# Designing against the strand edge and neighboring helix of a UPF0102 protein

The site on this target poses a mixed chemical problem. An exposed strand offers its backbone for pairing, so a binder can extend the sheet, but the side chains around it disagree about what they want. Small greasy residues and a tryptophan favor hydrophobic cover, while arginines, glutamines, a histidine and a glutamate ask for polar or charged partners. A binder has to satisfy both within a small footprint.

The target is UPF0102 protein SAMN02745129_3518, from Pseudomonadota. The binder is a minibinder of 74 residues. Structures and outcomes alike are computed by a prediction model, not measured, and may not reflect real binding.

Target sequence: MTRARGDWAEQRACDFLQAQGLTPLARNVHCRFGEVDLVMQASNQLVFVEVKYRRSGGFGGASAAVTPAKQQKLRLAAQWYLQQHGWEDRPCRFDVVAMTGEHIDWIENAF

Starting design: MEYTVLESKIVKLKDGTLGRLALKQMENGVFTITLKDKNGIEQMIILTDPNPTEEELKEARQMYREILEEILNQ

On the target, the strand runs from Pro24 to Cys31, and the helix beside it presents Trp80, Tyr81, Gln83, Gln84 and His85. The binder lays its fourth strand, residues 41 to 46, along the target strand. Glu42, Met44 and Ile46 make backbone hydrogen bonds there, while Met1 and Met26 cover the helix around Gln84. Asp49 and Pro50, in a loop, rest against Trp80. This is the first working design, and each mutant below is compared with the working design of its moment.

## 1. Glu42Arg/Pro50Arg

The first mutant makes two changes. Binder Glu42 pairs through its backbone with target Leu25 and Arg27, packs against Ala26 and hydrogen-bonds to His85. Pro50 sits in the loop against Trp80.

The double mutant ranks far lower, and the working design stays as it is. The model no longer places the binder with confidence, so no new contacts can be read. A likely factor is charge: arginine replaces a negative side chain near His85 with a positive one. The two changes came together, however, so the share of Pro50Arg is unknown.

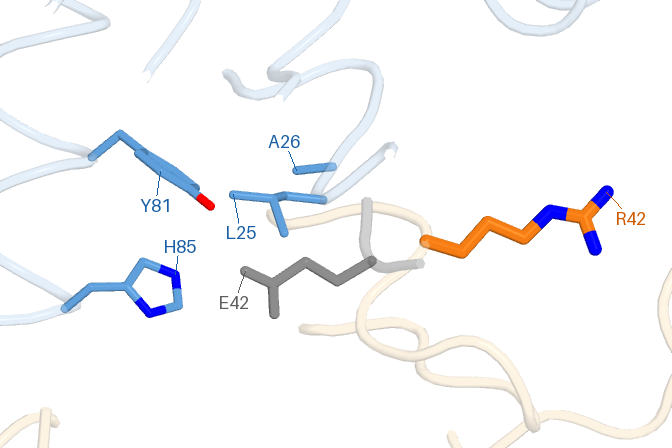
Glu42Arg drawn in the working design's pose, with the old side chain gray, the new one orange and target residues Leu25, Ala26, Tyr81 and His85 blue. Each close-up shows one of several predicted models, with close polar atoms joined by dashes; the text follows the consensus of the predictions, so the two can differ.

## 2. Thr17Ser/Gln43Glu

Thr17, on the binder's second strand, has no steady contact with the target. Gln43, on the fourth, lies against target Arg27 and hydrogen-bonds to Asn28. Here they become serine and glutamate.

Predicted affinity decreases sharply, and neither change is kept. The binding pose is again lost to the model. The contacts don't explain this, since a negative charge beside Arg27 looks agreeable on paper. Nor does the pair show which change does the harm.

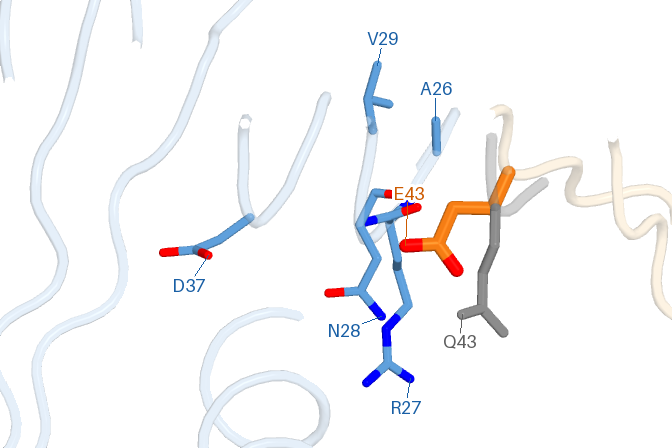
Gln43Glu drawn in the working design's pose, near target residues Arg27, Asn28 and Val29.

## 3. Met1Gln

Met1 opens the binder chain in a loop, where it packs against target Gln84 and His85 and shares a backbone hydrogen bond with His85. The change swaps a greasy side chain for a polar one of similar length.

The mutant ranks about level with the working design, which is therefore left alone. Gln1 still packs against Gln84 and His85, but the backbone hydrogen bond is gone. Glutamine's polarity probably suits these polar neighbors well enough to offset that loss.

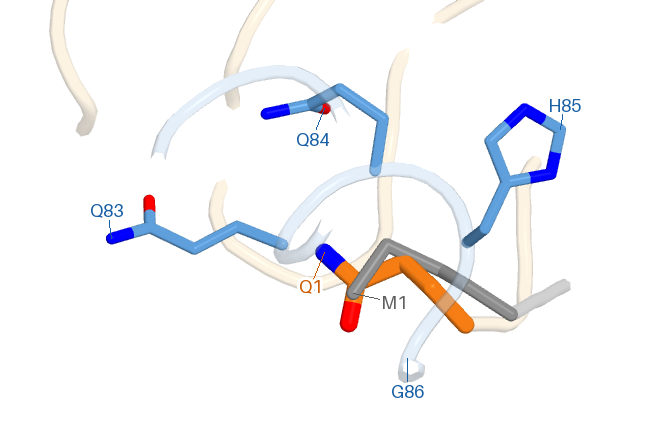
Met1Gln beside target residues Gln83, Gln84, His85 and Gly86.

## 4. Met26Leu/Ile46Met

Met26, on the second strand, packs against target Gln84. Ile46, near the end of the fourth, bonds through its backbone to His30 and covers Cys31, Trp80 and Gln84. Both changes trade one hydrophobic side chain for another.

The pair is computed to be strongly unfavorable and is dropped. No trustworthy pose remains to inspect. Because greasiness is preserved at both positions, the shape of the side chains is the likelier issue, though the pair cannot say at which position.

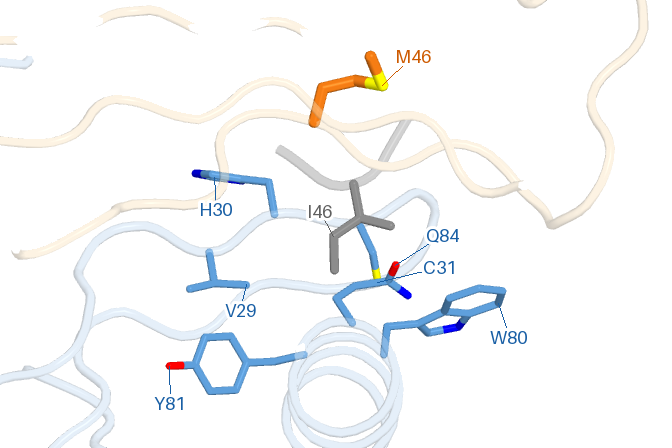
Ile46Met drawn in the working design's pose, near target residues His30, Cys31, Trp80 and Gln84.

## 5. Gln43Lys/Ile45Leu

Gln43 returns, this time as lysine, giving up the same packing on target Arg27 and hydrogen bond to Asn28. Its neighbor Ile45, which only grazes His30, becomes leucine.

This mutant is predicted to diminish binding greatly, so the working design stands. The model cannot settle on how the binder sits. Lysine brings a positive charge toward Arg27, which should repel it, yet the mutant with a negative Glu43 also falls. Repulsion alone is therefore not a full account, and Ile45Leu may contribute.

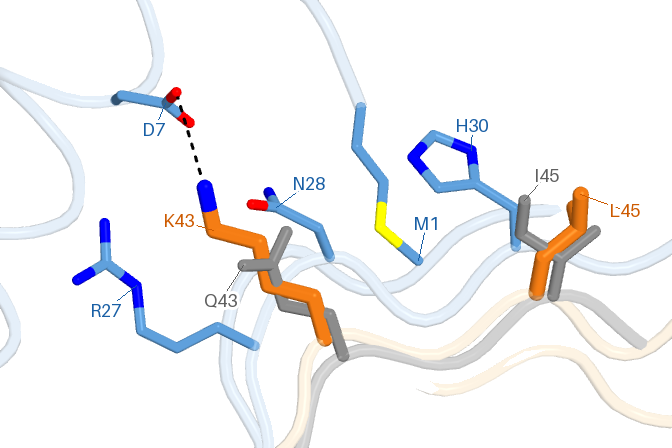
Gln43Lys and Ile45Leu near target residues Met1, Arg27, Asn28 and His30.

## 6. Met44Asn/Ile46Phe

Met44 bonds through its backbone to target Asn28 and His30, while its side chain lies on Val29 and Tyr81. Ile46 covers Cys31, Trp80 and Gln84, as before. The changes make the first polar and the second large and aromatic.

The mutant ranks far below the working design and is not carried forward. Its pose, too, is unresolved. Polar asparagine is probably a poor match for Val29, and phenylalanine may be too bulky for the space isoleucine fills, but the two effects cannot be separated.

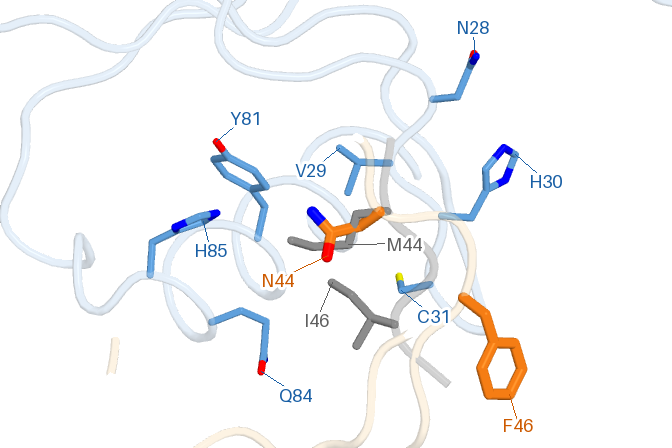
Met44Asn and Ile46Phe drawn in the working design's pose, near target residues Val29, His30, Cys31, Tyr81 and Gln84.

## 7. Phe31Leu/Leu35Ser

Both changes fall on the binder's third strand, at residues with no steady contact with the target. Phe31 becomes a smaller hydrophobic residue, and Leu35 a small polar one.

The mutant ranks higher, and both changes join the working design. Neither new side chain touches the target, and Asp49 no longer packs against Trp80. Nothing in the contacts accounts for the gain, and it cannot be assigned to either change.

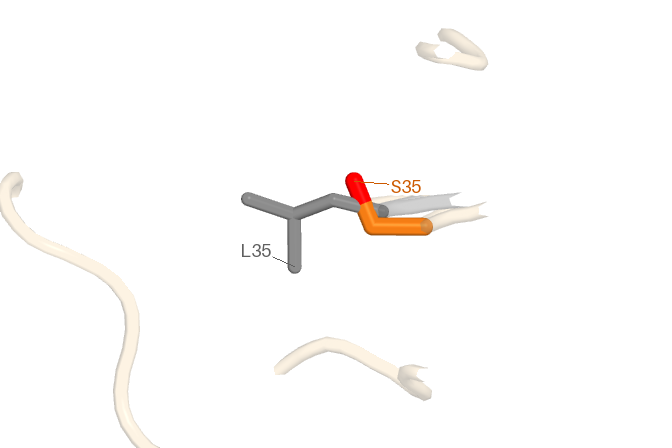
Leu35Ser on the binder's third strand, with no target residue close enough to be drawn.

## 8. Asn28Arg

Asn28 of the binder, not to be confused with the target's own Asn28, sits in a loop without steady contact. The change gives it a long, positively charged side chain.

Predicted affinity falls steeply, and asparagine stays. This happens even though Arg28 forms a salt bridge with target Glu88. The contacts don't show what outweighs that attraction, so a new salt bridge is no guarantee of a better design.

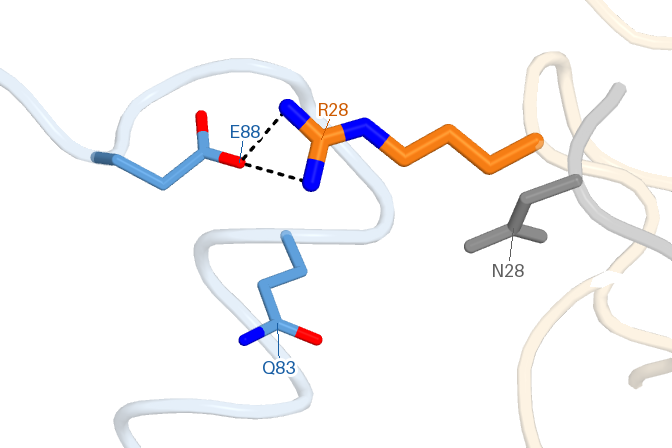
Asn28Arg near target residues Gln83 and Glu88.

## 9. Met1Arg

In the current working design, Met1 packs against target Gln83. The change replaces it with arginine, which is longer and positively charged.

This mutant is predicted to boost binding, and Arg1 enters the working design. The new side chain makes only light contact with Gln83, Gln84, His85 and Gly86. Since glutamine merely held level here, polarity alone seems insufficient. Arginine's positive charge near Glu88 may help, though such light contacts leave that open.

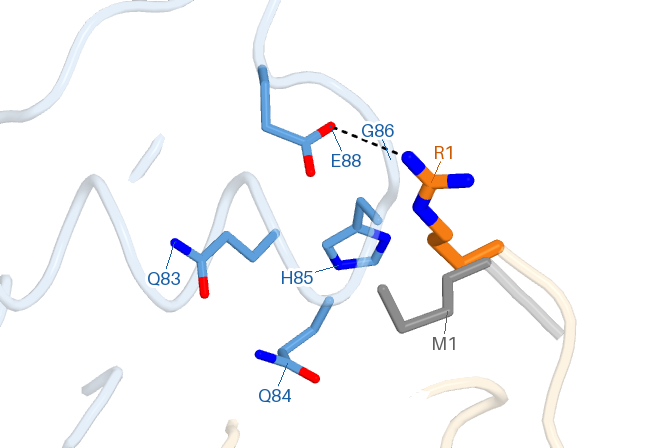
Met1Arg near target residues Gln83, Gln84, His85, Gly86 and Glu88.

## 10. Glu42Trp/Ile46Thr

Glu42 still pairs with the target strand and hydrogen-bonds to His85, and Ile46 still covers Cys31, Trp80 and Gln84. The changes put a large aromatic at the first position and a smaller, more polar residue at the second.

The result is computed to be very unfavorable, and both changes are discarded. No reliable pose survives. Tryptophan removes the negative charge near His85, and threonine offers less hydrophobic cover to Trp80. Either loss could matter, and the pair does not tell them apart.

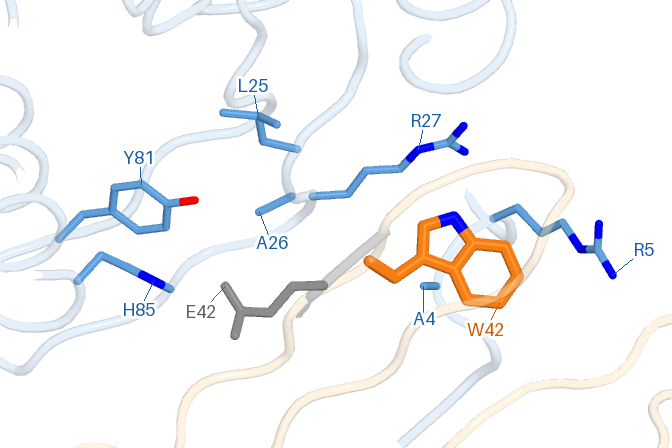
Glu42Trp near target residues Leu25, Ala26, Arg27, Tyr81 and His85.

## 11. Gln43Glu

Here the glutamate seen earlier beside Thr17Ser is tried alone. In the working design, Gln43 packs against target Arg27.

The single mutant ranks far lower, so glutamine is retained. Confidence in the pose disappears once more. Gln43Glu is thus enough by itself to cause a large predicted loss. Why remains unclear, because opposite charges should attract at Arg27.

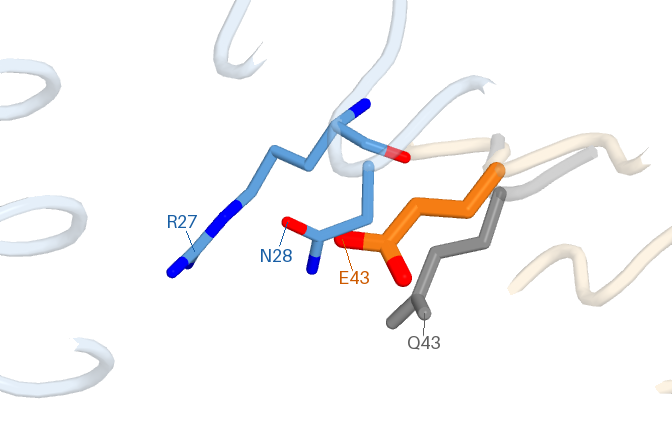
Gln43Glu drawn in the working design's pose, near target residues Arg27 and Asn28.

## 12. Ser35Leu/Ile41Val

Ser35 touches nothing on the target, and this change restores the original leucine. Ile41, at the start of the fourth strand, packs against target Pro24, Ala26 and Arg27, and becomes the slightly smaller valine.

Predicted affinity increases, and both changes are adopted. Val41 keeps Pro24 and Ala26 but releases Arg27. Elsewhere, binder Arg1 gains a hydrogen bond to the backbone of Gln83 and Ile45 now packs against target Met1, while Val30 and Met44 let go of Gln84. Valine probably remains greasy enough for Pro24 and Ala26, but the gain belongs to the pair.

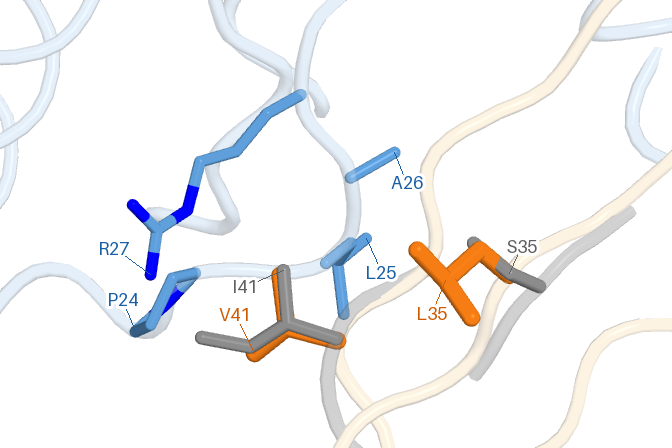
Ile41Val and Ser35Leu, with target residues Pro24, Leu25, Ala26 and Arg27.

## 13. Ile46Val

Ile46 is changed alone, to a residue of the same character but slightly smaller. It starts from its backbone bonds with target His30 and its cover of Cys31, Trp80 and Gln84.

The mutant ranks lower, a plain drop rather than a collapse, and isoleucine stays. Val46 keeps the bonds to His30 and the packing on Cys31 and Trp80 but loses Gln84, which Met44 picks up instead. The smaller side chain likely fills the site less well.

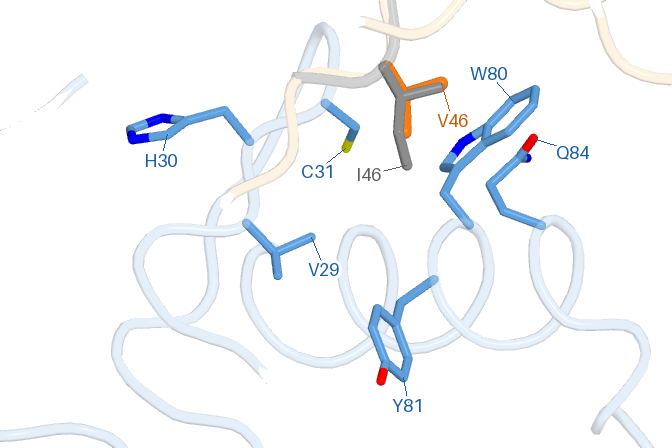
Ile46Val near target residues His30, Cys31, Trp80 and Gln84.

## 14. Asp49Phe

In the present working design, loop residue Asp49 forms a salt bridge with target Arg32. The change exchanges its negative charge for an aromatic ring.

Binding is predicted to weaken greatly, and aspartate is kept. Phe49 packs against Arg32 and Phe33, and the whole pose shifts. Val30 reaches Trp80, and the backbones of Gln43 and Ile45 bond to target Asn28, but Val41 loses Ala26 and Gln43 loses both Met1 and Arg27. Losing the charge that answers Arg32 is the simplest likely cause.

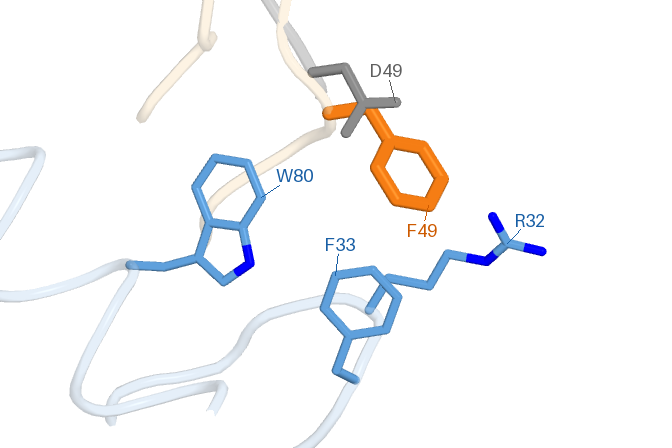
Asp49Phe near target residues Arg32, Phe33 and Trp80.

## 15. Met26Lys

Met26 packs against target Gln84 from the second strand. The change keeps a long side chain but ends it in a positive charge.

The mutant is computed to be unfavorable, plainly though not drastically, and methionine remains. Lys26 still packs on Gln84 and even adds a hydrogen bond to its backbone. Met44 also gains Gln84, while Arg1 loses His85 and Gln43 loses target Met1. Drawing a charge out of water may cost more than the new bond repays.

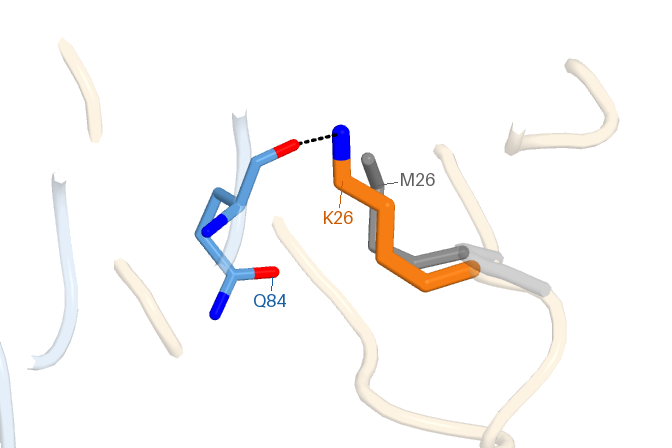
Met26Lys beside target residue Gln84.

## 16. Glu42Gln

Glu42 is changed alone, to a residue of nearly the same size without the charge. At stake are its backbone bonds with target Leu25 and Arg27, its packing on Ala26 and its hydrogen bond to His85.

The mutant falls far down the ranking, and glutamate stays. The model finds no dependable pose. With size almost unchanged, the missing negative charge is the likely reason, which also fits the losses seen when arginine and tryptophan took this place in pairs.

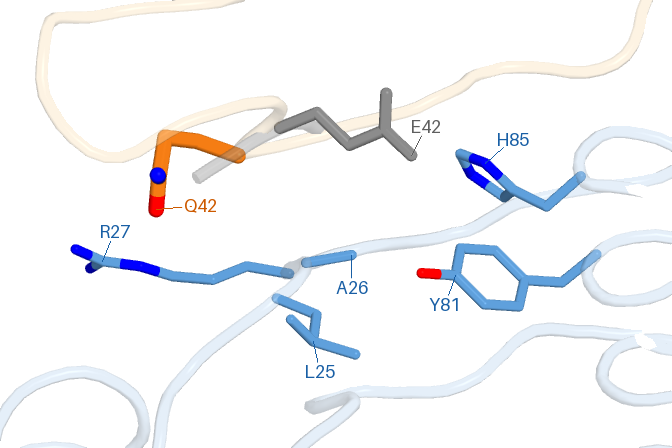
Glu42Gln drawn in the working design's pose, near target residues Leu25, Ala26, Arg27 and His85.

## The final design

The best design overall is the working design left by Ser35Leu/Ile41Val. It differs from the start by Met1Arg, Phe31Leu and Ile41Val, and it ranks far higher.

Final design: REYTVLESKIVKLKDGTLGRLALKQMENGVLTITLKDKNGVEQMIILTDPNPTEEELKEARQMYREILEEILNQ

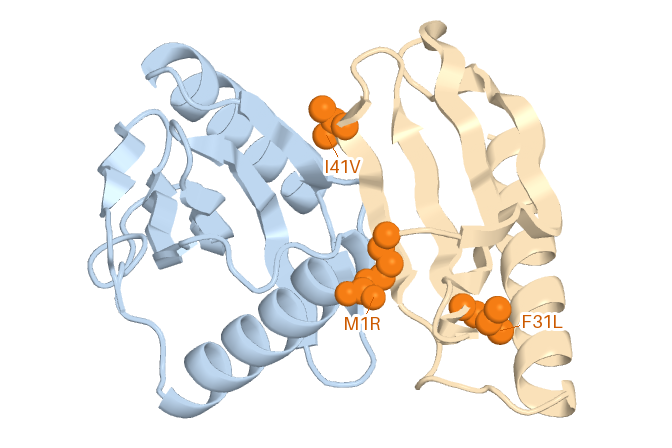
The whole final complex, with the target pale blue, the binder pale orange and the side chains that differ from the start shown as orange spheres.

## What this target wants from a binder

The predictions favor a binder strand paired along target residues Leu25 to His30, with its side chains closely matched to their neighbors. Glu42 is the clearest requirement: keep its negative charge near His85. Gln43 should stay neutral and polar beside Arg27 and Asn28. Glutamate fails there even alone, and lysine fails in a pair.

Hydrophobic cover matters most clearly at position 46, where isoleucine suits Cys31, Trp80 and Gln84. Valine alone costs something, and methionine, phenylalanine and threonine all accompany large losses in pairs. Methionine is the safer choice at 26, since lysine is worse, and probably at 44, though asparagine was tried there only alongside another change. A small greasy residue such as valine is acceptable at 41, against Pro24 and Ala26.

At the edges, charge helps when it is well placed. Arg1 is favored near Gln83 and Glu88, and in the final model it forms a salt bridge with Glu88. Asp49 should remain to answer Arg32. Arginine at binder position 28 is best avoided, even though it also reaches Glu88. Finally, positions 31 and 35 deserve attention although they never touch the target: changes there accompany predicted gains that the contacts cannot explain.